The target is a nuclear transport factor 2 family protein from an unclassified Streptomyces. Its binding site lies mostly on β-strands, where hydrophobic side chains sit among charged ones, with a helix and loops alongside.

Target sequence: MHRDRRAALDTVADAFGRAWTDGAWDAYFALYADDFVFEFPSPPLTGRWTGREAVEHRDRWRAMFEAGRLTTTGEDLRLYDGSWVVTCNHGEGVLRGKPYKGLLTSVFHRIDERGRIVEYREFLGGLTKPV

Starting design, a 73-residue helical minibinder: MTKEELKKYLKEMPEQVKKDIKTFLQYMDVMPLDPRTLKLFNKYLDELKEANPELYKEVIKEYLKFLEEKKKQ

Co-folded model of the target and the binder:
């Protein structure tokens, strides 16, 4: 068992935060394993992708931040379970042409034994009720 | 945070722990219930039960009420 698992999970969560804070997306993406699951279990972005599709959807997700259609402004909570770290984050955005104020996201990262991201799961919710 | 640091936090910071749990439940409330999420939170509550059984007794009541209300949606 990796003795520094909590440190590896913090590295992932911190890199995630720097991606949307500082634009350090390449550093964050470098933490991903070659094969990973990319999943949004709930509307409006519902889907679960692996292989090439996971990379494609991760790239689309990054592009929304770079285009200013999503912003994340802070992390409210960080929880850990085994090989998972969960961050609860707040922000705002425009999704499918509709503005969302007070966007609340719960993001689940899972790592492998080497500390690489093998699963990304995100729930979009909060004050962003579909209108 | 190490396991020892978490255990110390859960025991010694009861008001912050209650605030953390309330925050997490607020996030869970605005998304569909997912069994994987519930499993993760149940493991967190197991750590709390071990570290701070009195706080666990209070929190479990709030959690069960949350689940009952969520089922009505």
């Amino acid at each position: 068992m990796h003795r520094d698992r909590r440190a590896a999970l913090d590295t992932v969560a911190d890199a995630f935060g720097r991606a949307w804070t500082d634009g350090a997306w390449d550093a964050y993406f470098a933490l991903y394993a070659d094969d990973f699951v990319f999943e949004f279990p709930s509307p409006p972005l519902t889907g679960r992708w692996t292989g090439r599709e996971a990379v494609e959807h991760r790239d689309r997700w990054r592009a929304m931040f770079e285009a200013g259609r999503l912003t994340t402004t802070g992390e409210d909570l960080r929880l850990y379970d085994g090989s998972w770290v969960v961050t609860c984050n707040h922000g705002e955005g425009v999704l499918r042409g509709k503005p969302y104020k007070g966007l609340l996201t719960s993001v689940f990262h899972r790592i492998d034994e080497r500390g690489r991201i093998v699963e990304y799961r995100e729930f979009l919710g909060g004050l962003t009720k579909p209108v | 945070m190490t396991k020892e640091e978490l255990k110390k936090y859960l025991k010694e910071m009861p008001e912050q722990v209650k605030k953390d749990i309330k925050t997490f439940l607020q996030y869970m409330d605005v998304m569909p219930l997912d069994p994987r999420t519930l499993k993760l939170f149940n493991k967190y509550l197991d750590e709390l039960k071990e570290a701070n059984p009195e706080l666990y007794k209070e929190v479990i009541k709030e959690y069960l009420k949350f689940l009952e209300e969520k089922k009505k949606q």

All structures, and all judgments of whether binding rises, falls or holds, are computed rather than measured. Each round modifies the baseline, the best design so far, and replacements are always in the binder.

## Round 1

R36→K replaces a helix 3 arginine that forms a salt bridge with target E39 and rests against R121, near the like charge of target R48. The variant is a much poorer predicted binder, with no reliable pose. Lysine keeps the charge, so arginine's reach and flat guanidinium group probably matter.

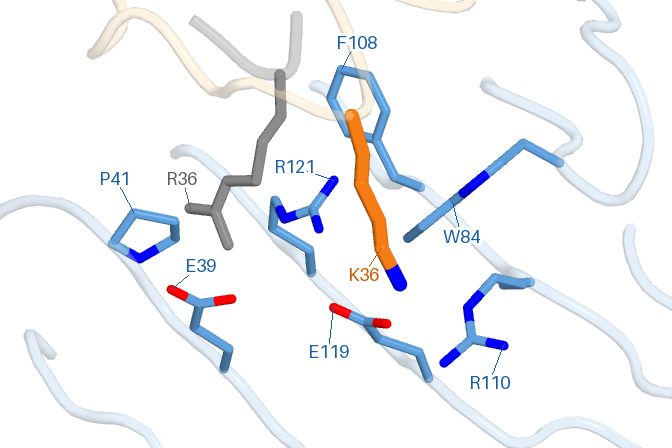
R36→K overlaid on the baseline pose near target E39 and R121, with the old side chain gray, the new one orange and target residues blue. Here and below, any dashes link polar atoms that lie close in one sampled model; a bond that most other predictions lack is treated as absent in the text.

## Round 2

D20→N + Y27→F alters helix 2. D20 lies against target L77, while Y27 hydrogen-bonds to target D76 and the N89 backbone and packs against C88, L104 and T105. The pair is predicted to impair binding severely, and placement becomes uncertain. Losing the tyrosine hydroxyl is a plausible cause, though neither replacement is isolated.

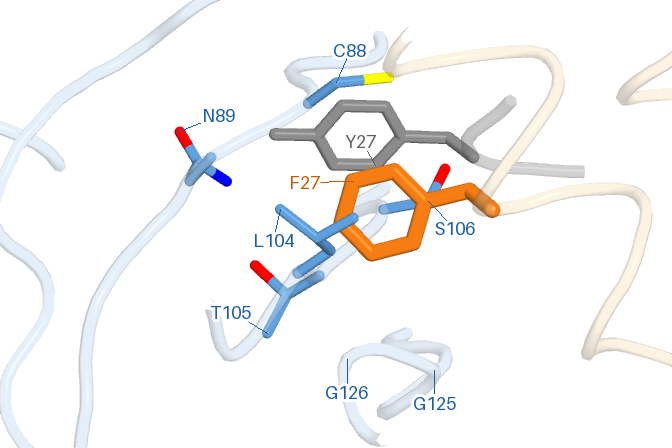
Y27→F beside target C88, N89, L104 and T105.

## Round 3

Y27→N changes only the tyrosine bonded to target D76 and N89. The result is a far poorer predicted binder that cannot be placed with confidence. Asparagine is polar, but probably too short to reach both partners or fill the ring's space.

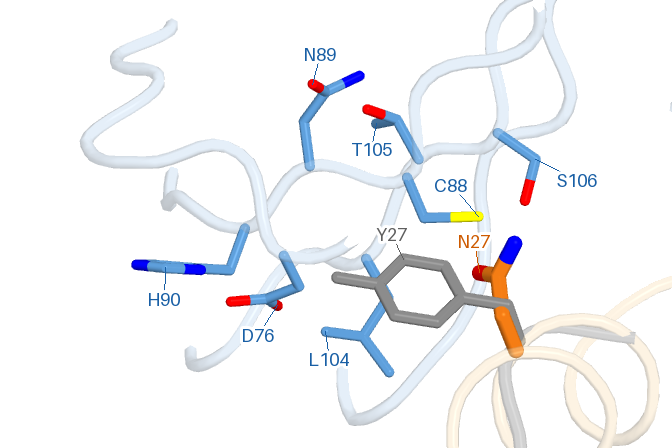
Y27→N on the baseline pose, near target D76, C88 and N89.

## Round 4

P35→E replaces a helix 3 proline that has no stable contact with the target. It is predicted to impair binding greatly, leaving the pose uncertain. Contacts do not explain this; the proline may shape the start of the helix.

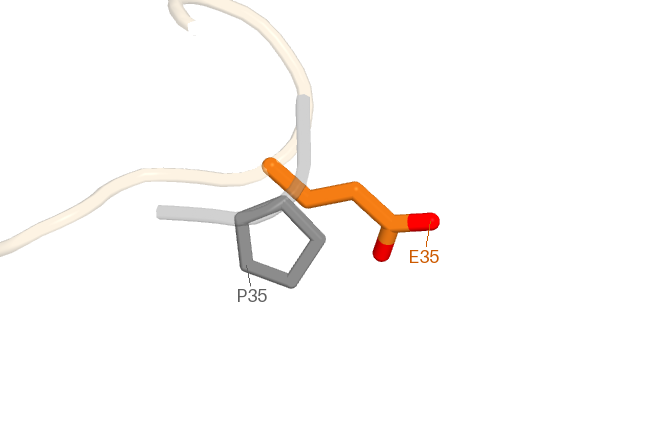
P35→E on the baseline pose, with no target residue close enough to draw.

## Round 5

F24→L + L40→Q changes two hydrophobic residues: F24 covers target L77, L79 and C88, and L40 meets target D81, V86 and F108. This design is a much poorer predicted binder and lacks a dependable pose. A smaller side chain at 24, a polar one at 40, or both may leave the greasy strand surface poorly covered.

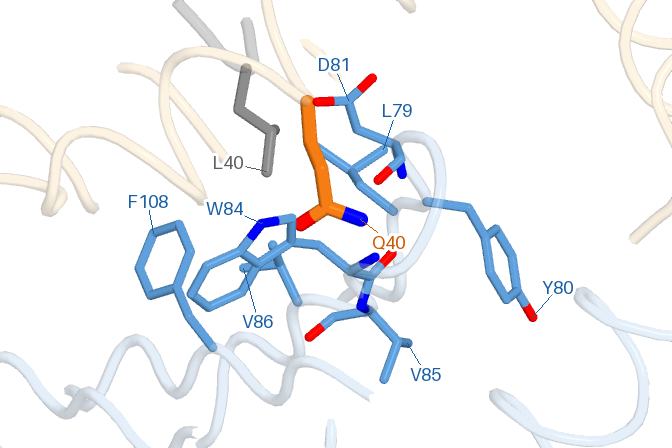
L40→Q on the baseline pose, near target D81, V86 and F108.

## Round 6

Y27→F + R36→E alters the residues that engage target D76 and E39, respectively. Together they are predicted to impair binding heavily, and no clear pose emerges. Phenylalanine lacks the hydroxyl and glutamate could repel target E39, so either may be responsible.

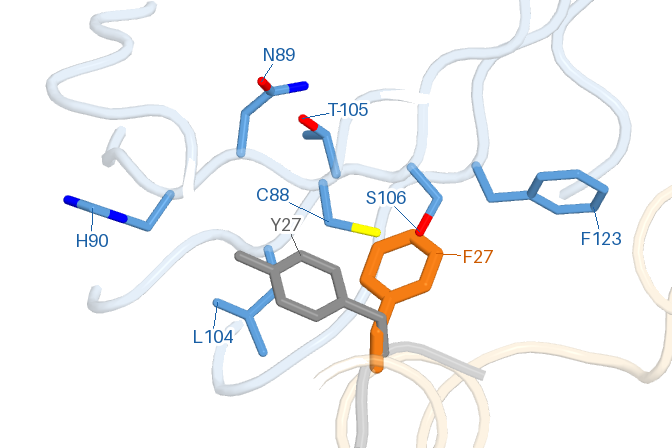
Y27→F on the baseline pose, beside target C88, N89 and L104.

## Round 7

K43→N replaces a helix 3 lysine that forms a salt bridge with target D81. The variant is a better predicted binder and becomes the baseline. N43 stays against D81 and hydrogen-bonds to it. A short, neutral amide may hold this carboxylate with less loss of flexibility than a long lysine.

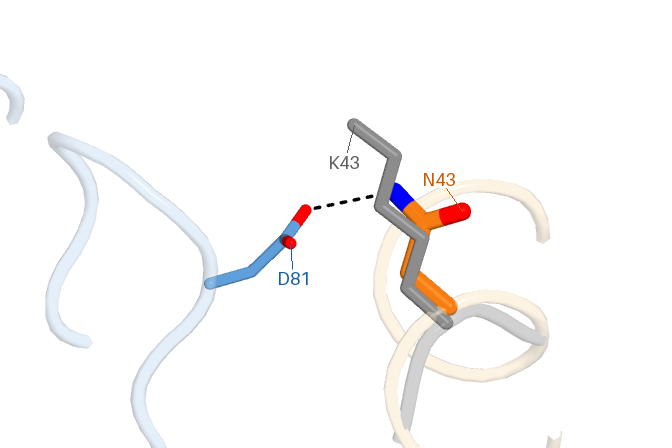
K43→N beside target D81.

## Round 8

D20→L makes the aspartate lying against target L77 hydrophobic. Predicted binding is greatly impaired, with no trustworthy pose. Leucine would seem a natural neighbor for L77, so the contacts offer no explanation.

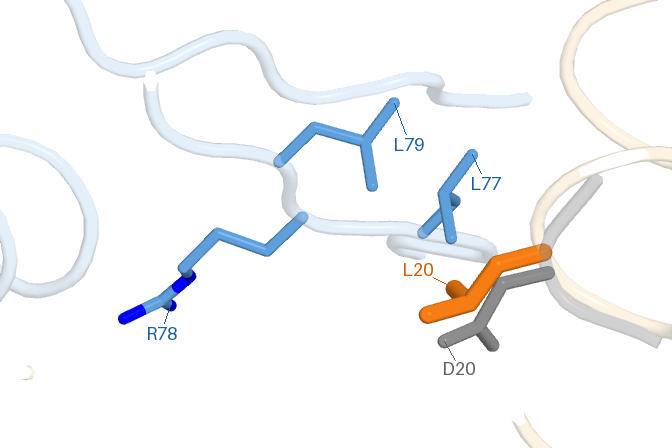
D20→L on the baseline pose, near target L77, R78 and L79.

## Round 9

D20→E + N43→R + Y44→M changes residues touching target L77, D81 and L79, respectively. The combination is a far poorer predicted binder, and its placement is unreliable. It lengthens two side chains and removes an aromatic ring, effects that cannot be separated here.

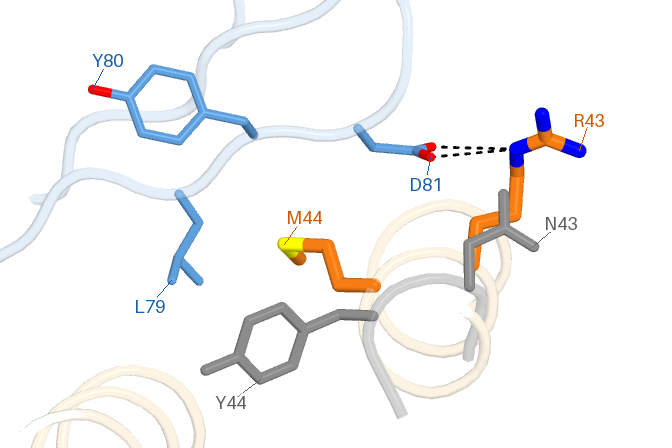
N43→R + Y44→M near target L79, Y80 and D81.

## Round 10

K3→E + L6→Q replaces two helix 1 residues, neither in regular contact with the target. The pair is predicted to improve binding and is carried forward. Q6 hydrogen-bonds to target R6, which E3 just grazes. Binder E47 gains a salt bridge to that arginine, although binder M1 no longer packs against it, and binder V30 gains a backbone hydrogen bond with target G126. A more polar, less positive helix 1 probably suits target R6.

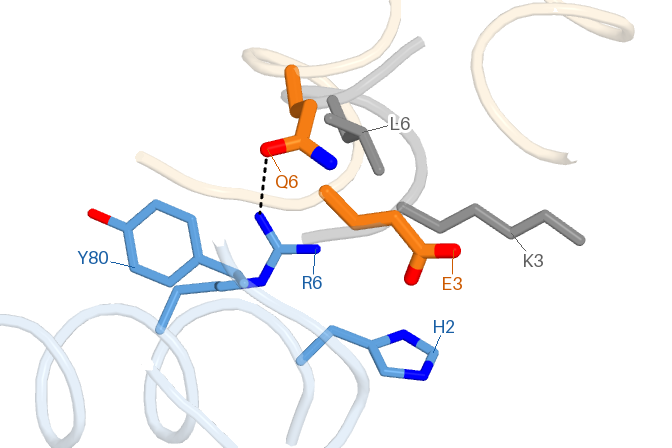
K3→E + L6→Q near target H2, R6 and Y80.

## Round 11

F41→M + Y44→W + E47→Q changes two aromatic residues resting on target L79 and the glutamate paired with target R6. The design is a better predicted binder, and the baseline takes all three. W44 stays on L79, M41 makes no lasting contact, and Q47 only brushes target R6 and Y80. Binder M1 now packs against Y80. The broad indole may cover L79 better, but no replacement earns individual credit.

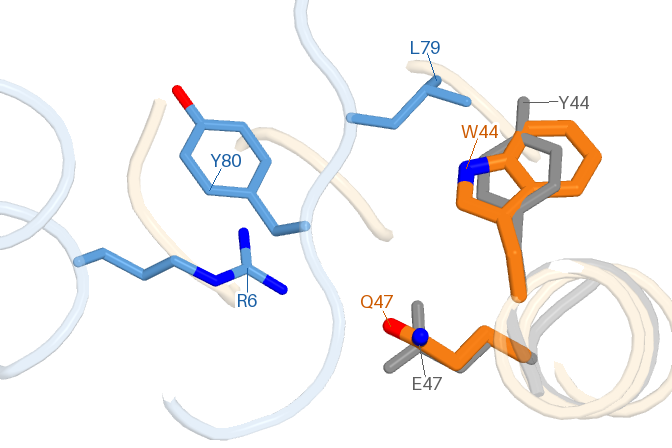
Y44→W + E47→Q near target R6, L79 and Y80.

## Round 12

L40→I swaps the leucine against target D81, V86 and F108 for its isomer. Predicted binding is essentially unchanged, so the baseline keeps leucine. I40 retains those contacts and adds target W84, suggesting that this patch accepts either hydrophobic shape.

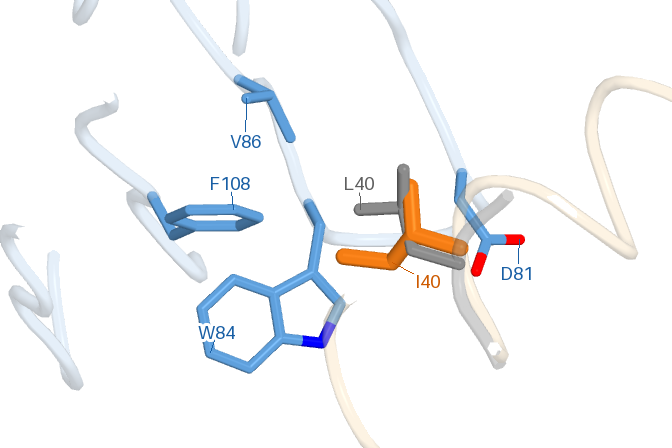
L40→I among target D81, W84, V86 and F108.

## Round 13

M31→I replaces a loop methionine that now touches target S106 and F123. The change is predicted to impair binding. I31 reaches only F123, binder P32 loses that ring, and binder E3 and Q6 lose target R6. The shorter, branched side chain may fit less well and shift the binder.

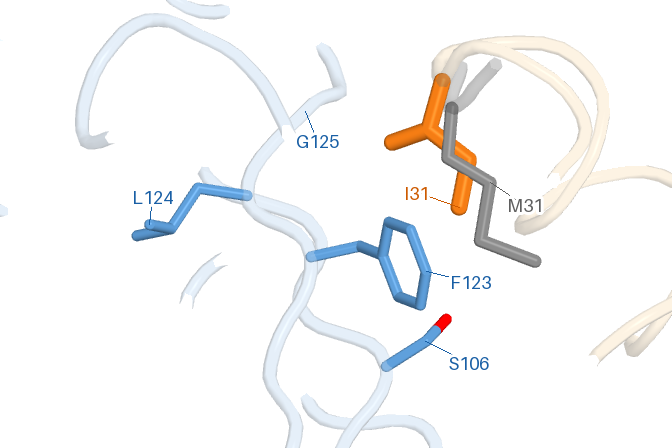
M31→I near target S106 and F123.

## Round 14

Y27→W + R36→Y replaces the tyrosine bonded to target D76 and N89 and the arginine paired with target E39. A much poorer predicted binder results. W27 keeps the D76 bond and the packing but misses the N89 backbone bond. Y36 lies against target F108, R121 and F123 without a salt bridge, and binder V30 and P32 lose contacts. The added aromatic surface apparently cannot make up for these losses.

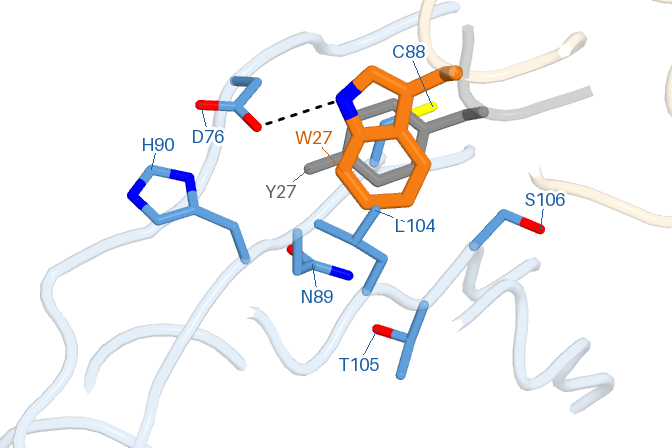
Y27→W beside target D76, C88, N89 and L104.

## Round 15

W44→I changes only the tryptophan on target L79. The variant is a poorer predicted binder. I44 still touches L79, but binder E3 loses target R6 and binder P32 loses target F123. A broad ring probably seats the helix better than a small aliphatic group.

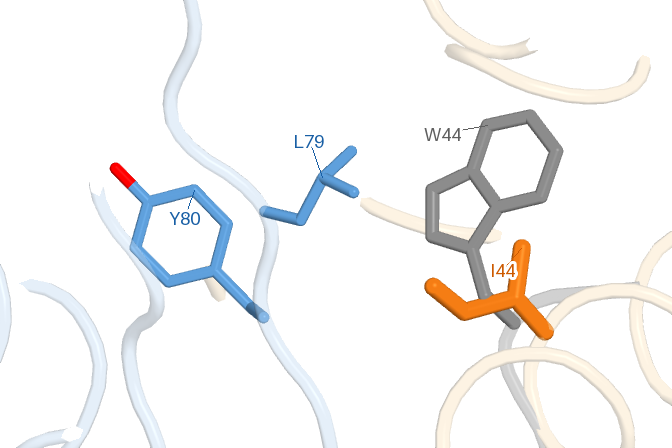
W44→I near target L79 and Y80.

## Round 16

N43→D replaces the amide that hydrogen-bonds to target D81. This is predicted to impair binding. D43 remains against D81 but loses the bond, and the two adjacent negative charges probably repel.

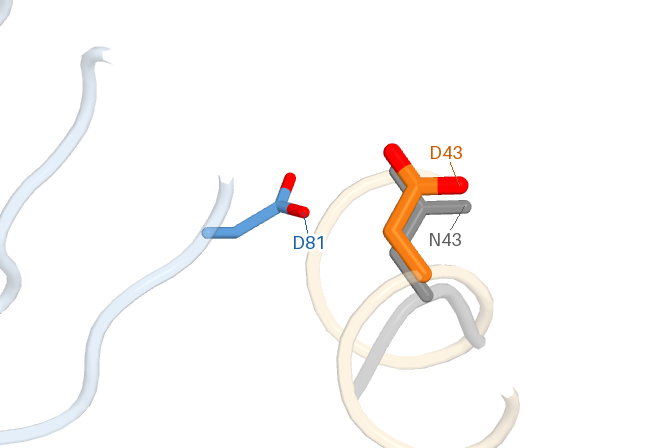
N43→D beside target D81.

## Round 17

E3→I + P32→F + N43→H changes residues touching target R6, target S42 and F123, and target D81, respectively. The three together give a far poorer predicted binder. H43 preserves the D81 hydrogen bond, but I3 and F32 have no consistent target contact. Binder M1, V30 and T37 also lose interactions, while binder M31 gains target F108. Removing the proline may reshape the loop, though its effect is not isolated.

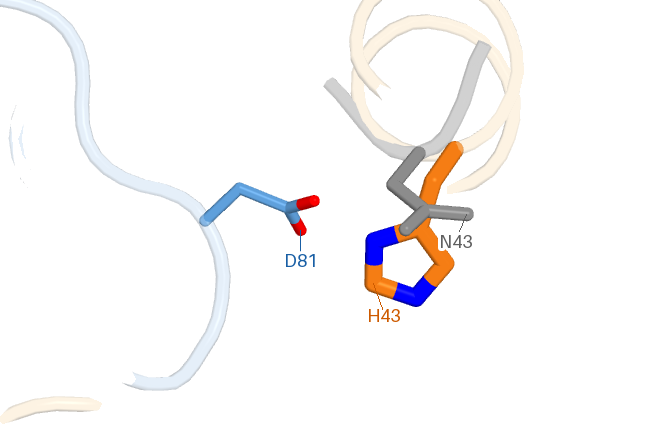
N43→H beside target D81.

## Round 18

Y27→H + R36→L alters the partners of target D76 and N89, and of target E39. The pair is predicted to impair binding sharply. H27 still bonds to D76, but its backbone partner switches from target N89 to T105. L36 packs against target W84, F108 and R121 and cannot pair with E39. New salt bridges, from binder D34 to target R121 and binder K39 to target D81, apparently do not compensate.

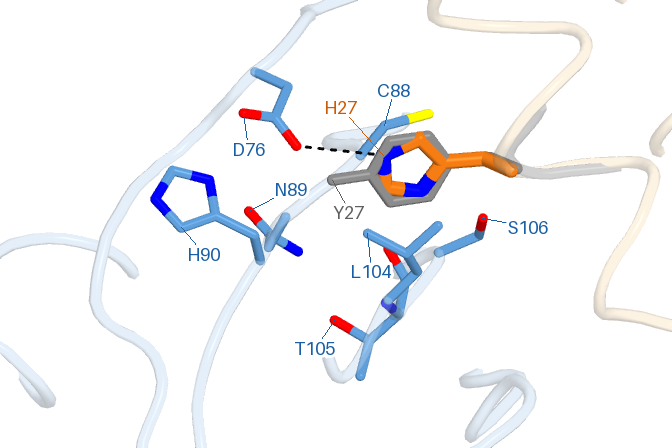
Y27→H among target D76, N89, L104 and T105.

## What the predictions favor

The best design comes from round 11 and carries K3→E + L6→Q + F41→M + Y44→W + K43→N + E47→Q. It is a far better predicted binder than the starting design, with a confidently modeled interface.

Final design: MTEEEQKKYLKEMPEQVKKDIKTFLQYMDVMPLDPRTLKLMNNWLDQLKEANPELYKEVIKEYLKFLEEKKKQ

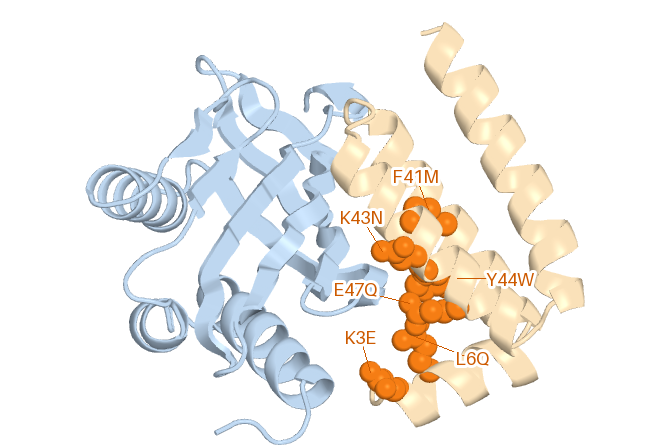
The final complex, with the target pale blue, the binder pale orange and side chains that differ from the start as orange spheres.

The predictions favor hydrophobic cover of the strands, held by specific polar contacts. Binder Y27 supplies both a ring against target C88 and L104 and hydrogen bonds to target D76 and N89. Binder R36 pairs with target E39, and even lysine is a poor substitute.

Around these, the models favor aromatic residues at binder positions 24 and 44 over target L79, leucine or isoleucine at 40 against target V86 and F108, and methionine at 31 against target S106 and F123. A neutral amide at 43 suits target D81, and polar residues at 3 and 6 appear to suit target R6. The evidence for positions 3, 6 and 24 comes only from combined replacements.

The predictions argue against a negative charge at 43, isoleucine at 31 or 44, and replacing Y27 or R36. They also favor keeping binder D20 and P35, whose modeled importance is greater than their contacts suggest.